The target is a transcription regulator QacR C-terminal domain-containing protein from an unclassified Paenibacillus.

Target sequence: MYLIKLNNEEWMEAWMAKEAAYVTTREKLFALADHYVDDMNNPLTHAVNEFMSSQVVTEDMLNDMLEVTRLPYKAYEQLIIRGMERGELKKDSSSDIMYVLNGLINGMSTLYFEKDLEEIRRLYKKGIEILLTGIEAPTE

Starting nanobody, numbered sequentially along the chain: QVQLQESGGGLVQPGGSLRLSCAASGDTFSIIAVGWYRQSPGKQRELVATIVSGFGALHVYSVKGRFTISRENAKNAWYLQMNSLKPEDTGVYYCHAATITGRESWGQGTQVTVSS

Predicted complex (target, then binder):
């Protein structure tokens, strides 16, 4: 339980620091893709996964796991909402865009055992580019 | 918008085995956790096993080593293999899904009865 929360807090702290270094929603979405790929080799993430694979669960532990899994989703929904408010993204349903983005991220994470990390990074960035083509507001 | 359908329950002797199946439809790409709960007569529904995205398969103490949850992503389905069944495993078994937004979906339940 403590190890799971520490790992997710560190992921979120590192993401918030990276996000703050960029201005545009476009830049932040590409940085998000990089952050997911960078975390795929994180030794703490691997240690947490090995610890949990043999552990017995309680309902309280499950609730904690769901909370920490939902935390990154809240972060990038706010990024989408702010992008629309600033006119960088077309007005649309932020929840629909978040489901599409979540599906893209989760789908590509399954490639971890099939491709090397730089191929996965290229595909994540390609997916982000395709998404942006559909949701970015025209530039003046 | 996730709909769940269980199958595989029935009557079995102590020491026997059953395999429960859950099929999901609708907005399945939002699912971050799947699982099985059970409700014995006169008791509250309780967790049996779950698979949480990023954490793998997990089981409660009373079924560890006897039950195995598994998931088949291509079919949007998950399963509970129940071995070495005991009379205290008797109850209604529900499949469950939790989404990234916090919504939950439940099946209608399937009866498992362990009796000689």
């Amino acid at each position: 339980m403590y190890l799971i929360k520490l790992n997710n807090e560190e992921w979120m702290e590192a993401w918030m620091a990276k996000e703050a270094a960029y201005v545009t929603t476009r830049e932040k979405l590409f940085a998000l893709a990089d952050h997911y790929v960078d975390d795929m080799n994180n030794p703490l993430t691997h240690a947490v996964n090995e610890f949990m694979s043999s552990q017995v669960v309680t309902e309280d532990m499950l609730n904690d796991m769901l909370e920490v899994t939902r935390l990154p989703y809240k972060a990038y929904e706010q990024l989408i909402i702010r992008g629309m408010e600033r006119g960088e993204l077309k007005k649309d349903s932020s929840s629909d865009i978040m489901y599409v983005l979540n599906g893209l991220i989760n789908g590509m994470s399954t490639l971890y055992f099939e491709k090397d990390l730089e191929e996965i990074r290229r595909l994540y960035k390609k997916g982000i580019e395709i998404l942006l083509t559909g949701i970015e507001a025209p530039t003046e | 918008q996730v709909q769940l359908q269980e199958s595989g329950g029935g009557l079995v002797q102590p020491g026997g085995s059953l395999r429960l199946s859950c099929a999901a439809s609708g907005d399945t790409f939002s699912i971050i956790a799947v699982g099985w709960y059970r409700q014995s007569p006169g008791k509250q529904r309780e967790l049996v096993a779950t698979i949480v995205s990023g954490f793998g398969a997990l089981h409660v103490y009373s079924v560890k080593g006897r039950f195995t949850i598994s998931r088949e992503n291509a079919k949007n389905a998950w399963y509970l293999q129940m071995n070495s069944l005991k009379p205290e495993d008797t109850g209604v078994y529900y499949c469950h899904a939790a989404t990234i937004t916090g919504r939950e979906s439940w099946g209608q339940g399937t009866q498992v009865t362990v009796s000689s």

All structures and shifts in binding described here are computational predictions, unconfirmed by measurement.

## Design 1

Problem: What do F55E and H59V, both in the binder's CDR2, do to the starting design?

Solution: They are predicted to impair binding greatly. Binder F55 originally nestles against target I4, M52 and M65, while binder H59 forms a backbone-to-backbone hydrogen bond with target V57. The variant cannot be placed reliably, so its contacts are unknown. A charge probably suits that nonpolar patch poorly, though either change could contribute. Neither is kept.

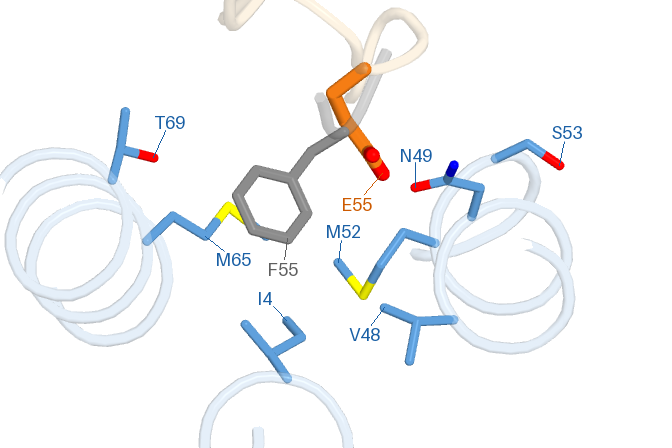
F55E overlaid on the earlier pose near target I4, M52 and M65, with the old side chain gray, the new one orange and target residues blue. In every panel, a dashed line is a polar contact in that particular model; the text follows the consensus of the predictions, so the two can differ.

## Design 2

Problem: How does the binder fare with T50M and H59S in CDR2?

Solution: This pair is predicted to impair binding and is dropped. Binder M50 rests against target L62, which threonine only grazed, and S59 preserves the backbone bond to target V57. Farther away, binder I32 trades target L66 for Y73, and binder I100 trades target R70 for M98. The longer methionine may nudge the interface out of position.

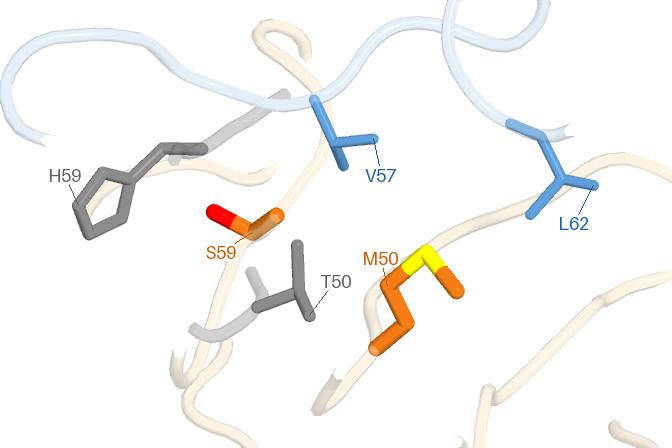
T50M and H59S beside target V57 and L62.

## Design 3

Problem: What follows from A33M in CDR1 with T101S in CDR3?

Solution: The prediction is impaired binding, so the starting design stays. Binder M33 reaches target L62 and L66, but S101 gives up threonine's contacts with target Y73 and Y99. Threonine's methyl group may matter against those rings, or methionine may be too bulky for its site.

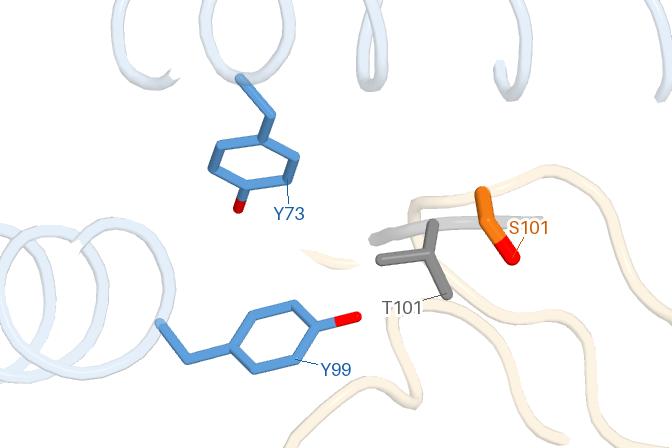
T101S near target Y73 and Y99.

## Design 4

Problem: What if the CDR1 neighbors change together, as I32D and A33I?

Solution: Binding is predicted to be impaired, and both are discarded. Binder I32 normally lies against target L66, T69 and R70, with A33 just skimming that leucine. No dependable placement emerges for the variant. Aspartate might seem a partner for target R70, but it also removes nonpolar surface, which is one plausible cost.

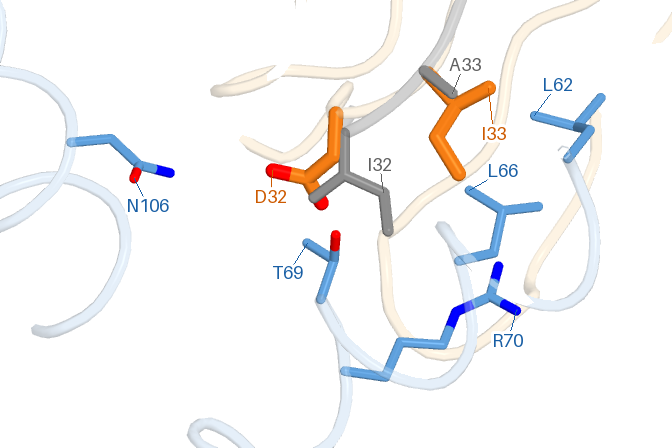
I32D and A33I overlaid on the earlier pose near target L62, L66, T69 and R70.

## Design 5

Problem: How do F55G in CDR2 and T99V in CDR3 affect the binder?

Solution: They are predicted to impair binding severely and are not kept. Glycine removes the ring that meets target I4, M52 and M65, while valine replaces a threonine that has a backbone hydrogen bond to target R70. The new contacts are too uncertain to read. Both replacements of binder F55 accompany large setbacks, suggesting a need for nonpolar bulk, though neither is tested alone.

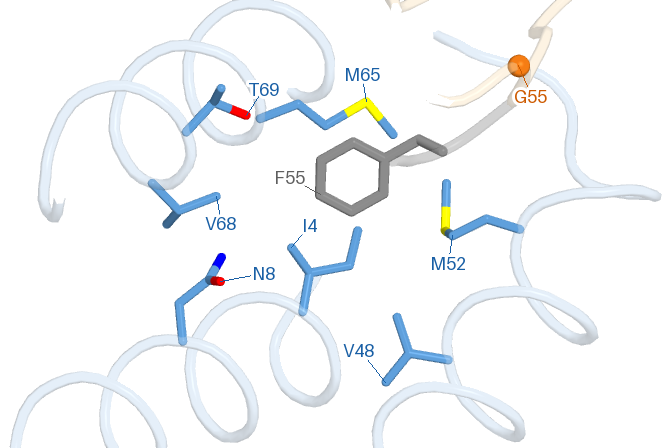
F55G overlaid on the earlier pose near target I4, M52, M65 and V68.

## Design 6

Problem: What happens when T101S in CDR3 is paired with A57M in CDR2?

Solution: This combination is predicted to impair binding, leaving the starting design ahead. Binder position 57 has no lasting contact with either side chain. Binder S101 again loses target Y73 and Y99, while binder Y61 and I100 slip off target V56 and R70, respectively. The repeat casts suspicion on serine without isolating it.

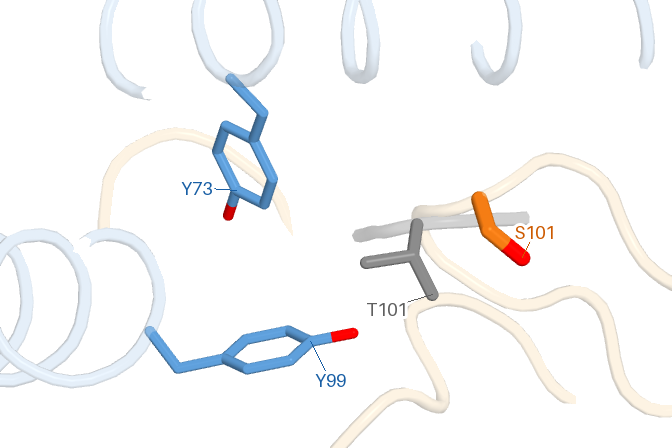
T101S beside target Y73 and Y99.

## Design 7

Problem: What comes of T101I and G102E in CDR3?

Solution: Predicted binding is essentially unchanged, and neither is adopted. Binder I101 retains target Y99 but loses Y73. Where glycine only brushed target R70, binder E102 lies along it and forms a salt bridge with target K74. Pairing charges costs them some favorable contact with water, which may explain the lack of net gain.

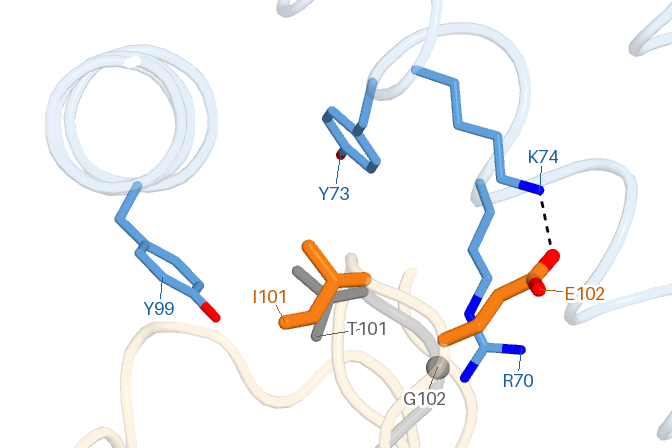
T101I and G102E with target R70, Y73, K74 and Y99.

## Design 8

Problem: What is the effect of shortening two side chains, with L58V in CDR2 and I100A in CDR3?

Solution: The changes are predicted to impair binding and are set aside. Binder V58 still touches target V57 but no longer reaches M52 or M65. Binder A100 keeps target Y73 and Y99 but loses T69 and R70. Either shortening could leave the interface less well filled.

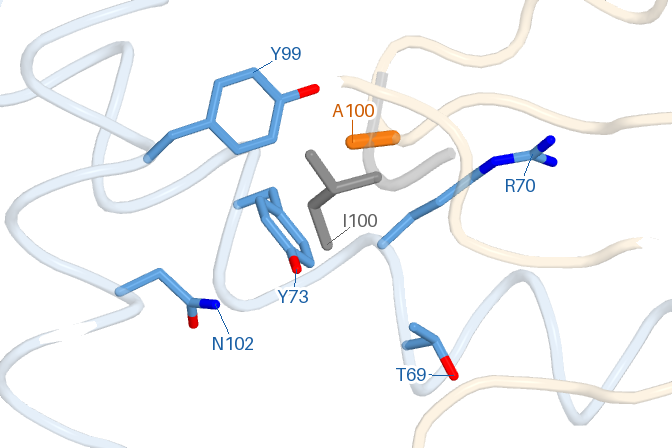
I100A among target T69, R70, Y73 and Y99.

## Design 9

Problem: How does the binder respond to S53E in CDR2 with I100V in CDR3?

Solution: Together they are predicted to improve binding, making this the best design so far. Binder S53 hardly reached target T69. Glutamate lies against target T69 and Y73, makes a backbone hydrogen bond to T69, and hydrogen-bonds to Y73 and N106. Binder V100 covers less of the target than isoleucine did, but keeps target Y73 and gains a backbone hydrogen bond to R70.

Glutamate's reach and hydrogen-bond acceptors appear to suit this polar patch, and the smaller valine may leave it room. Their effects cannot be separated, and both carry forward.

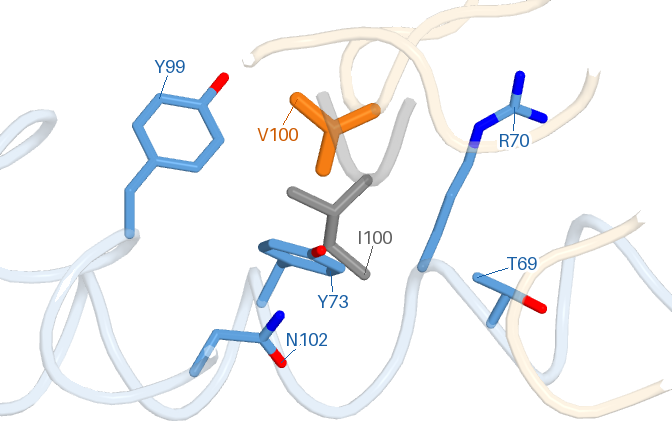
I100V among target T69, R70, Y73 and Y99.

## Design 10

Problem: With S53E and I100V in place, what do A98V and T99K in CDR3 do?

Solution: They are predicted to impair binding, so both are dropped. Binder V98 meets target L66 just as alanine did. Binder K99 loses the backbone bond to target R70, although binder T101 picks one up. A positive lysine near that arginine may shift the loop.

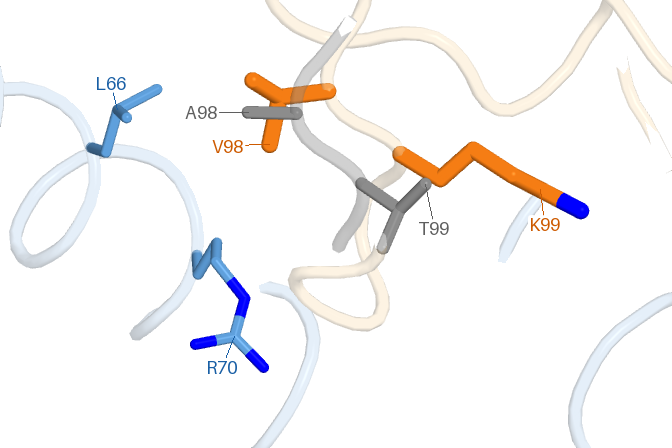
A98V and T99K beside target L66 and R70.

## Design 11

Problem: What results from V34A in CDR1 and L58H in CDR2?

Solution: Predicted binding stays about level with the best design so far, which is retained. Binder position 34 makes no consistent target contact either way. Binder H58 preserves leucine's contacts with target M52, V57 and M65, and framework Y37 gains a hydrogen bond to target E59. Histidine seems large enough to stand in for leucine despite being more polar.

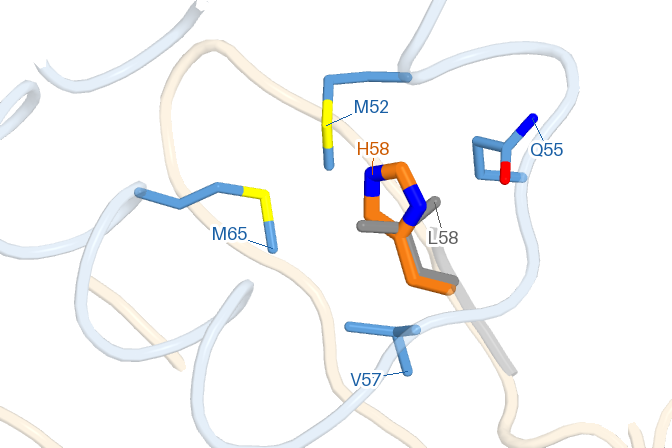
L58H with target M52, Q55, V57 and M65.

## Design 12

Problem: How do two aspartates, F29D in CDR1 and L58D in CDR2, fare?

Solution: A large impairment of binding is predicted, and neither is kept. Beforehand, binder F29 only grazes target Y99, while binder L58 sits among target M52, V57 and M65. The variant's position on the target is unresolved. Burying a short, charged side chain at 58 is a likely penalty, though F29D may add to it.

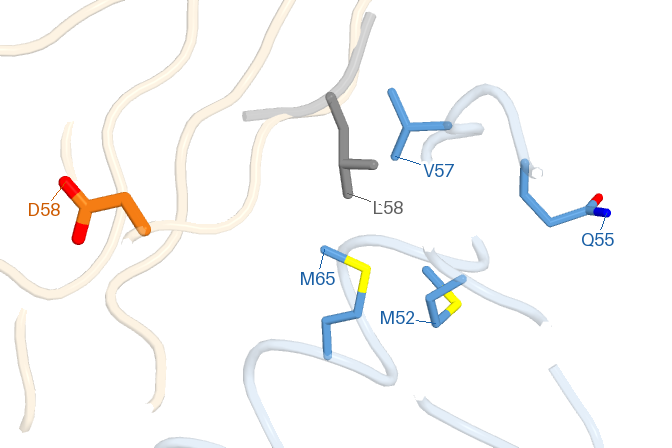
L58D overlaid on the earlier pose near target M52, V57 and M65.

## Design 13

Problem: What if CDR2 takes E53P and G54V?

Solution: These changes are predicted to impair binding and are discarded. Binder P53 loses all of glutamate's contacts with target T69, Y73 and N106, and V54, like glycine before it, finds no stable partner. The missing hydrogen bonds probably matter, and both new residues also restrict the shapes the loop can adopt.

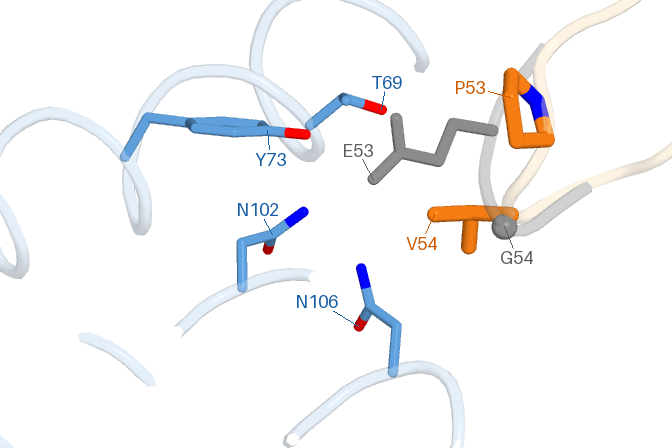
E53P and G54V near target T69, Y73, N102 and N106.

## Design 14

Problem: Where do F29L in CDR1 and T101Y in CDR3 leave the binder?

Solution: They are predicted to improve binding, and both join the best design so far. Binder L29 settles against target Y99, which phenylalanine was only brushing. Binder T101 has no persistent contact by this stage, whereas tyrosine lies against target E77 and hydrogen-bonds to it. Leucine may fit more easily beside the target's ring, and tyrosine's length probably lets its hydroxyl reach the carboxylate. The gain belongs to the pair.

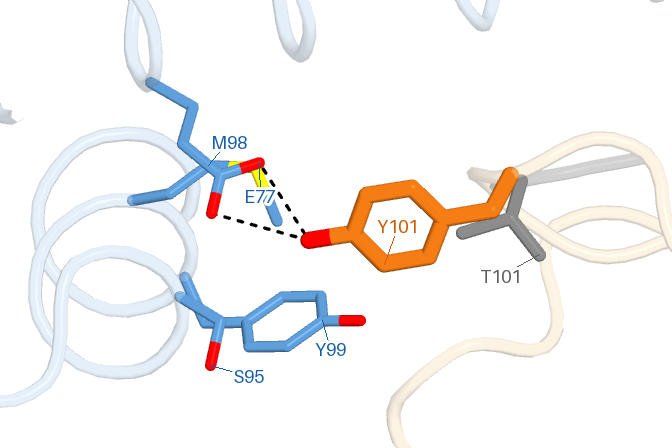
T101Y with target E77, S95, M98 and Y99.

## Design 15

Problem: What do two CDR3 glutamines, V100Q and G102Q, bring?

Solution: They are predicted to impair binding greatly and are not adopted. Binder Q100 touches target Y73, M98 and Y99 and hydrogen-bonds to Y99, while binder Q102 leans on target R70. However, position 100 loses its backbone bond to target R70, and binder Y101 loses target E77 entirely. The new contacts may come at the price of a displaced loop.

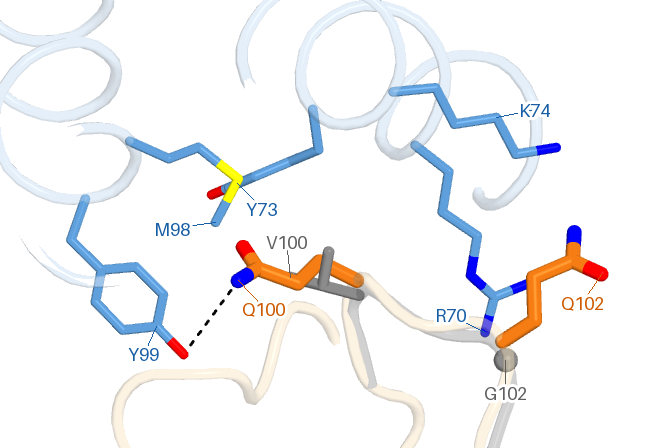
V100Q and G102Q among target R70, Y73, M98 and Y99.

## Design 16

Problem: How does CDR1 respond to L29V and I32V?

Solution: Binding is predicted to stay about the same, so neither carries forward. Binder V29 still meets target Y99. Binder V32 keeps target T69 and Y73 but loses L66 and R70, while binder V100 gains target Y99. Smaller side chains seem tolerable here when they remain nonpolar.

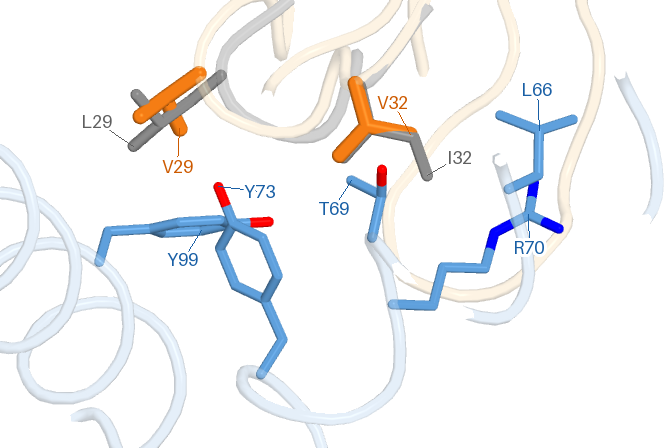
L29V and I32V with target L66, T69, R70, Y73 and Y99.

## What the target wants

The overall best is design 14, carrying F29L, S53E, I100V and T101Y. It is predicted to improve binding greatly over the start, with moderate confidence in the modelled interface.

Final sequence: QVQLQESGGGLVQPGGSLRLSCAASGDTLSIIAVGWYRQSPGKQRELVATIVEGFGALHVYSVKGRFTISRENAKNAWYLQMNSLKPEDTGVYYCHAATVYGRESWGQGTQVTVSS

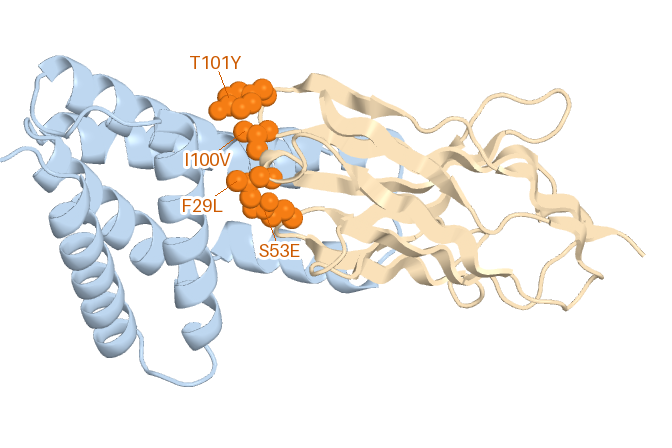
The final complex, with the target pale blue, the binder pale orange and the side chains changed by F29L, S53E, I100V and T101Y as orange spheres.

Because the changes come in pairs, preferences at single positions are inferences. Against the target's nonpolar stretch of M52, V57, M65 and V68, the predictions favor bulky, uncharged binder residues: phenylalanine at 55 and leucine or histidine at 58. Beside them, binder H59 pairs its backbone with target V57, and framework L47, V60 and Y61 extend the contact. In CDR1, leucine or valine at 29 suits target Y99, and isoleucine or valine at 32 suits target T69 and Y73.

On the more polar side, the predictions favor hydrogen-bonding side chains with reach: binder E53 toward target Y73, N102 and N106, and binder Y101 toward target E77. Compact binder T99 and V100 supply backbone bonds to target R70.

The predictions disfavor acidic residues at binder positions 29, 32, 55 and 58, and loss of bulk as in F55G, L58V or I100A. They also disfavor changes such as E53P, T99K and V100Q that come with the loss of established hydrogen bonds, even when new contacts appear.